Interviewer: The target is a leucine-binding protein domain-containing protein from Bacillus.

Target sequence: MVIDNNEPNFYELLILPEQDKNLPSFRLGLSGNKGFHTYELCFGSLLAIHDWIKDNPSHKIELFWEDDSISGINDNSAAERLVNKGVQAVIGHLSSTEALRAAPIYNVNNILYLAPASTELSLTEKEYNNVLRICGKDNYLAEKVVDFILNFNCTNKYVSIIWEDIIHGRSLSNQVEKYLSKKKSCTILKQKWDVQINFNDLNIKRSNIIFFAGIYQSALEFLRKLKEVDYRGIIILGDDCFIDEFAKELKNNNENLYVVSTGRNNNHSYYDTFSKNYKNISGTQVGAYSITSYVATSLLLSTLPILQRKGIKECINSICSLLRTECTLLGNIQLDDRGDLENFPWDVYQIKSSEFIPVTLKEGSF

Starting binder: GKLERAVEELEELLRELKATDDNSQEKKDTIRDAEEVIRMGKDEVKHGGNPFVPVKLLFNILRIQLFLDRYRVRKRREEAEQ

All structures and binding outcomes here are predictions, not measurements.

What does K56R do in the binder's third helix?

Designer: It is predicted to strengthen binding greatly and becomes the incumbent. Like lysine, arginine rests against target Phe43, Ile281 and Ser282 and hydrogen-bonds to the Asn280 backbone, so the contacts don't explain the gain.

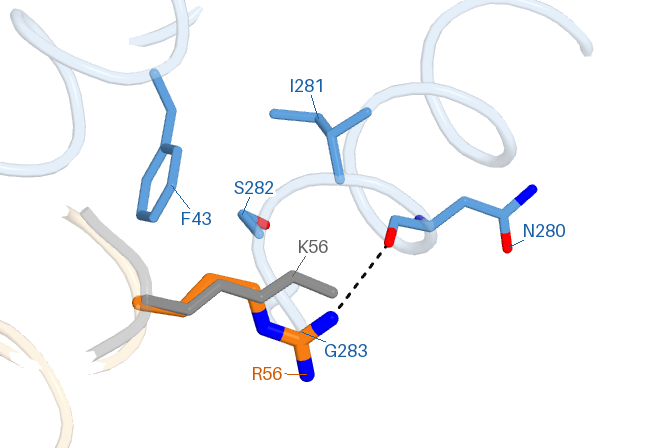
K56R, with the old side chain gray, the new one orange, and target residues including Phe43, Asn280 and Ile281 blue. Each close-up shows one of several predicted models, with close polar atoms joined by dashes; the discussion ignores those that don't recur across predictions.

Interviewer: And P54L, in the same helix?

Designer: The calculation strongly disfavors it. Proline touches target Leu13 and Ile15, while leucine keeps only Ile15. The binder shifts and, despite new contacts elsewhere, its Phe52 leaves target Leu46, Leu47 and His50. Proline may help position this end of the helix.

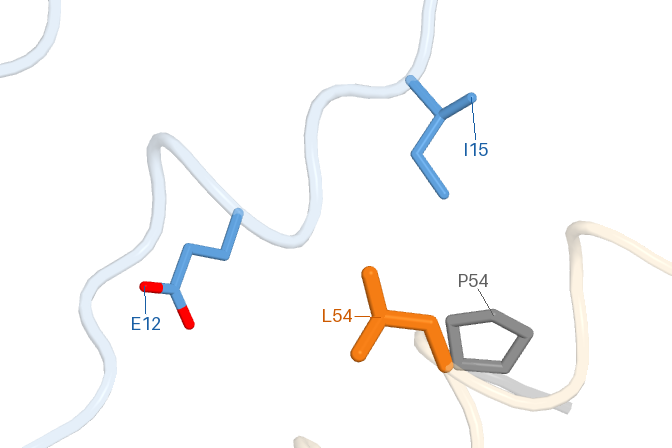
P54L near target Glu12 and Ile15, with the old binder overlaid on the new pose.

Interviewer: What about R63S, farther along?

Designer: Predicted binding is much weaker. Serine touches target Phe36 but gives up arginine's salt bridge to Glu245, suggesting that a long, positive side chain suits this spot.

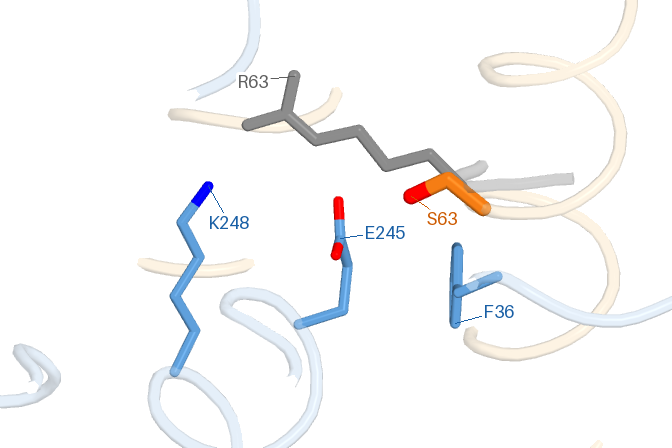
R63S beside target Phe36, Glu245 and Lys248.

Interviewer: Suppose F52V and R63Y come together?

Designer: That variant is heavily disfavored. It replaces both the ring lying against target Leu46, Leu47, His50 and Ile281 and the charge paired with Glu245. No reliable pose emerges, and the blame can't be divided.

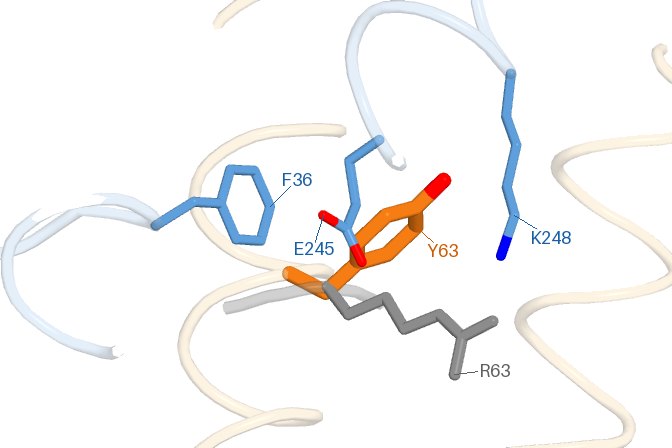
R63Y with target Phe36, Glu245 and Lys248.

Interviewer: How does R5K fare, in the first helix?

Designer: Predicted binding is about the same, so the incumbent stays. Arginine forms a salt bridge with target Asp4, whereas lysine finds no lasting partner. That bridge appears dispensable.

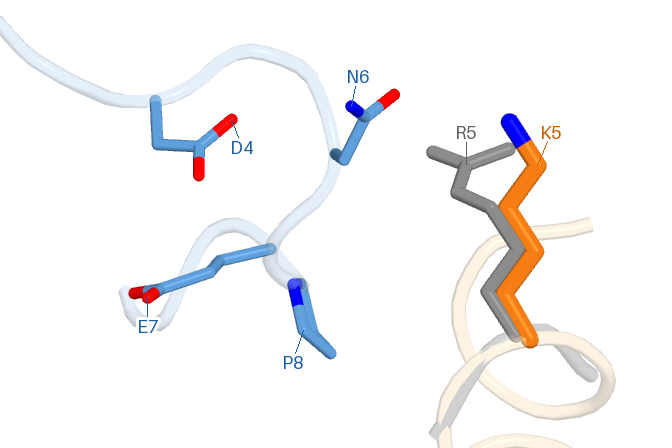
R5K near target Asp4, Asn6 and Glu7.

Interviewer: What happens with F52H, in the third helix?

Designer: It is predicted to weaken binding sharply. The pose is too uncertain to assign contacts, but the smaller, more polar histidine is probably a poor match for the largely hydrophobic patch that phenylalanine covers.

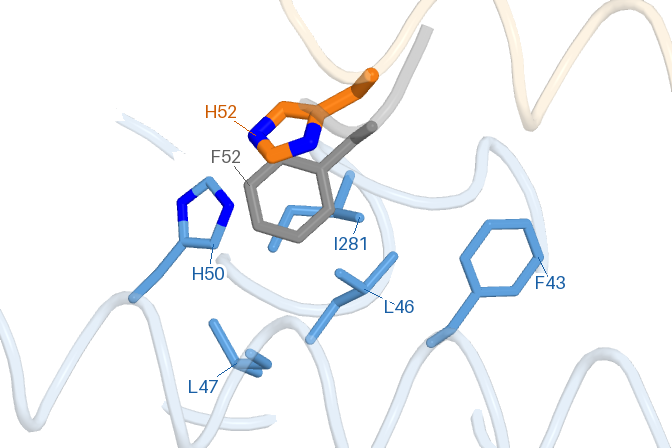
F52H among target Leu46, Leu47, His50 and Ile281.

Interviewer: And F52Y?

Designer: It is disfavored, though less severely. Tyrosine keeps target Leu46 and Ile281, adds Phe43 and hydrogen-bonds to His50, but loses Leu47. Binder Pro54 also parts from target Ile15. The hydrogen bond may not repay the cost of accommodating a hydroxyl.

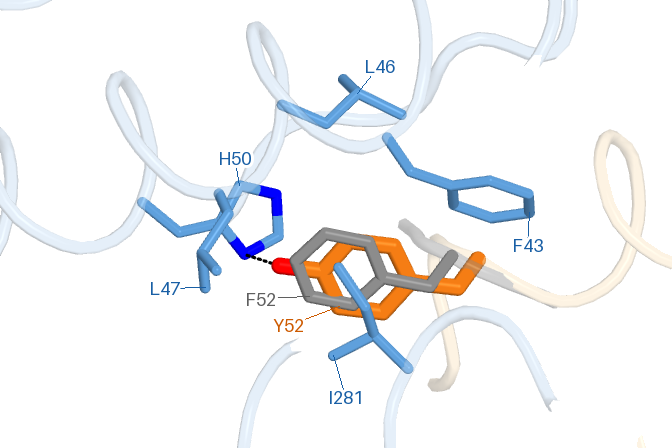
F52Y among target Phe43, Leu46, Leu47 and His50.

Interviewer: What if F52Y is paired with R63Y?

Designer: Modelled binding falls far below the incumbent's, with no dependable pose. Since F52Y alone costs less, R63Y probably adds harm, perhaps by removing the positive charge beside target Glu245.

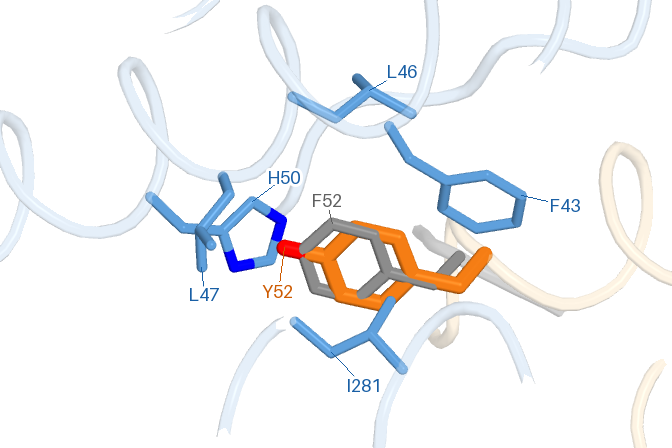
F52Y from the paired variant, with target Leu46, His50 and Ile281.

Interviewer: How about V55L with L66F, both in the third helix?

Designer: The pair is predicted to strengthen binding and joins K56R in the incumbent. Leu55 keeps valine's contacts with target Tyr39 and Phe43 and adds Leu14 and Cys42. Binder Leu66 meets only target Phe36, whereas phenylalanine also reaches Tyr216, Leu220 and Glu245. Both cover more nonpolar surface, so this variant alone can't assign the credit.

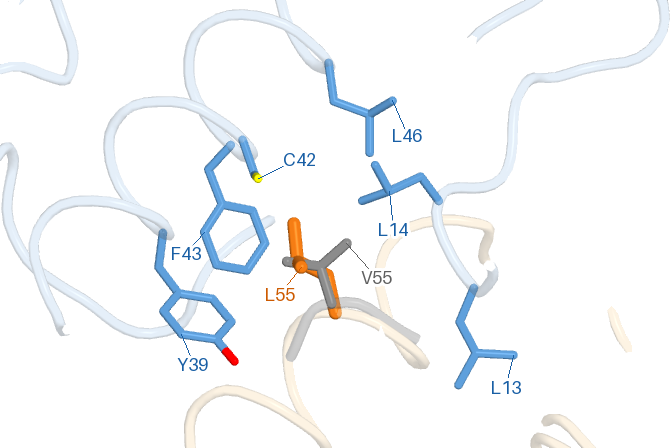
V55L against target Leu14, Tyr39, Cys42 and Phe43.

Interviewer: What does the reversal L55V show?

Designer: The calculation is essentially indifferent, and the incumbent keeps Leu55. Valine gives up target Leu14 and Cys42 at no evident cost, which points to L66F as the main source of the pair's gain.

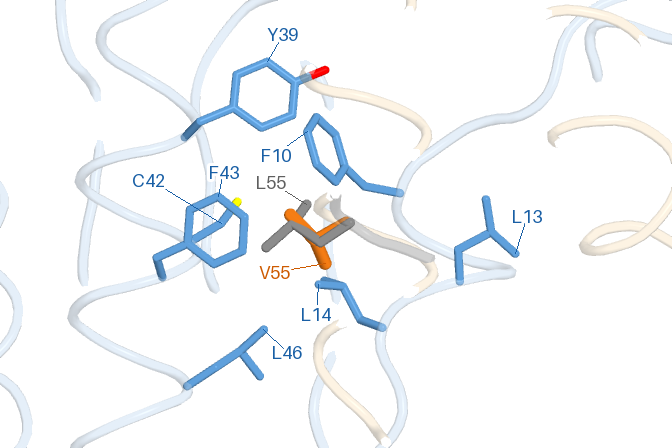
L55V beside target Leu14, Tyr39, Cys42 and Phe43.

Interviewer: And K2F, in the first helix?

Designer: Predicted binding holds steady, and the substitution isn't kept. Lysine forms a salt bridge with target Glu12 and touches Leu13, while phenylalanine simply leans on Glu12. This charge pair seems to matter little.

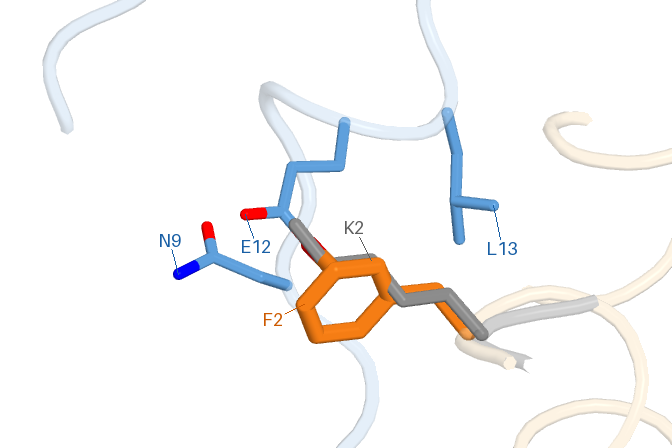
K2F near target Asn9, Glu12 and Leu13.

Interviewer: What comes of R63K?

Designer: It is neither favored nor disfavored, so Arg63 stays. Lysine still lies against target Glu245, though without the salt bridge. Given serine's result, length and positive charge may matter more than that exact bond, although the incumbent has changed between those variants.

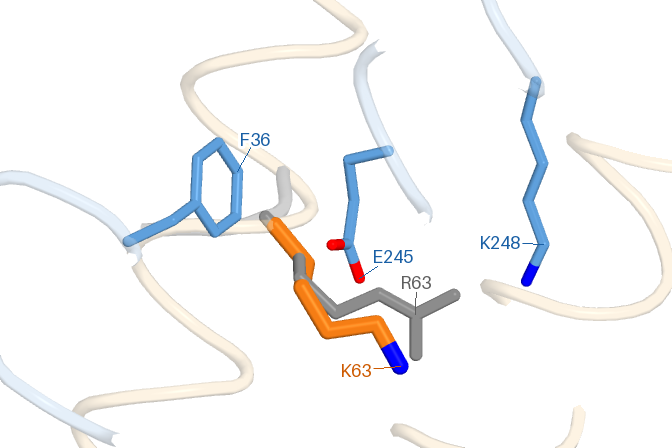
R63K beside target Phe36, Glu245 and Lys248.

Interviewer: How does A6V compare, in the first helix?

Designer: It leaves expected binding much as it is and isn't adopted. Alanine only grazes target Leu13, and the bulkier valine meets Pro8 without apparent benefit.

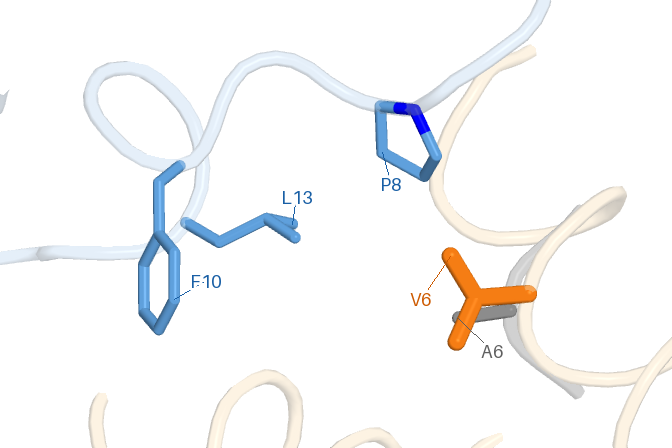
A6V near target Pro8, Phe10 and Leu13.

Interviewer: What about F52E?

Designer: It is predicted to weaken binding greatly. The incumbent's Phe52 nestles against target Phe43, Leu46, His50 and Ile281. Glutamate retains only Ile281, and the binder moves, probably because burying a charge on this patch is costly.

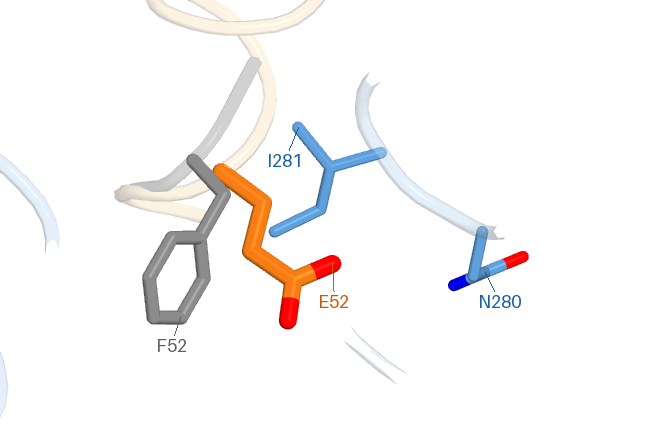
F52E near target Asn280 and Ile281, with the old binder overlaid on the new pose.

Interviewer: And K2R?

Designer: Computed binding is effectively unchanged, so Lys2 remains. Arginine preserves the salt bridge to target Glu12 and loses Leu13, again suggesting a tolerant position.

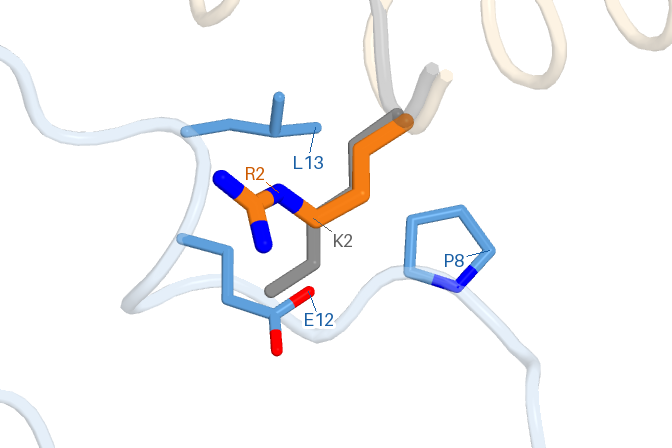
K2R near target Pro8, Glu12 and Leu13.

Interviewer: What do F52E and F66H do together?

Designer: The calculation strongly disfavors them. Of the phenylalanines' target partners, Glu52 keeps only Ile281 and His66 only Phe36. The pose changes, separating binder Arg56 from target Phe43 and binder Leu58 from target Tyr39. F52E is very damaging alone, so the share due to F66H is unknown.

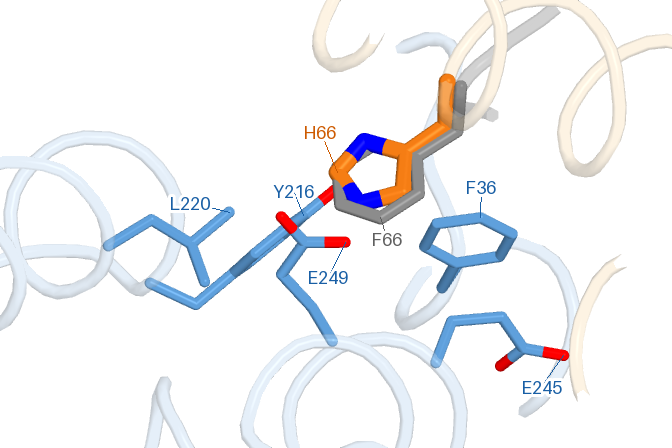
F66H with target Phe36, Tyr216, Leu220 and Glu245.

Interviewer: Which design comes out best overall?

Designer: The one carrying K56R, V55L and L66F, which is predicted to bind far more strongly than the start and has a confidently modelled interface.

Final binder: GKLERAVEELEELLRELKATDDNSQEKKDTIRDAEEVIRMGKDEVKHGGNPFVPLRLLFNILRIQFFLDRYRVRKRREEAEQ

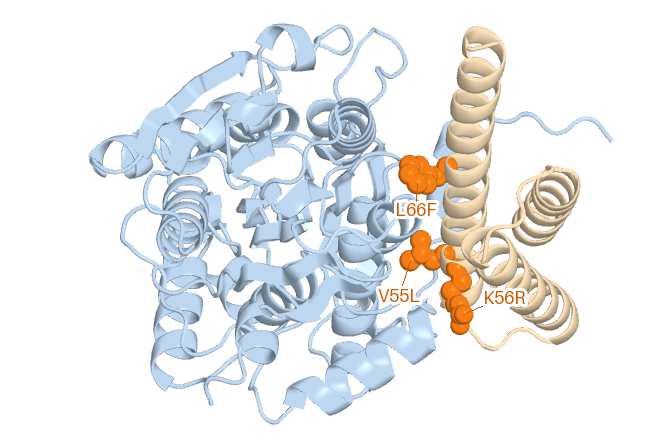
The final complex, with the target pale blue, the binder pale orange and the substituted side chains as orange spheres.

Interviewer: So what does this target want from a binder?

Designer: The predictions favor a hydrophobic face on the binder's third helix, supported by positive side chains. They prefer phenylalanine at 52, against target Phe43, Leu46, His50 and Ile281, and at 66, against target Phe36, Tyr216 and Leu220. Arginine beats lysine at 56, proline beats leucine at 54, and either valine or leucine serves at 55. Position 63 accepts arginine or lysine beside target Glu245.

Binder Leu58, Phe59 and Leu62 gather around target Tyr39, while binder Arg70, Arg74 and Arg77 pair with target Glu249 or Glu221, though no variant tests their importance. The first-helix substitutions make little difference. The predictions argue against polar or charged replacements at 52, even tyrosine, and against serine and probably tyrosine at 63.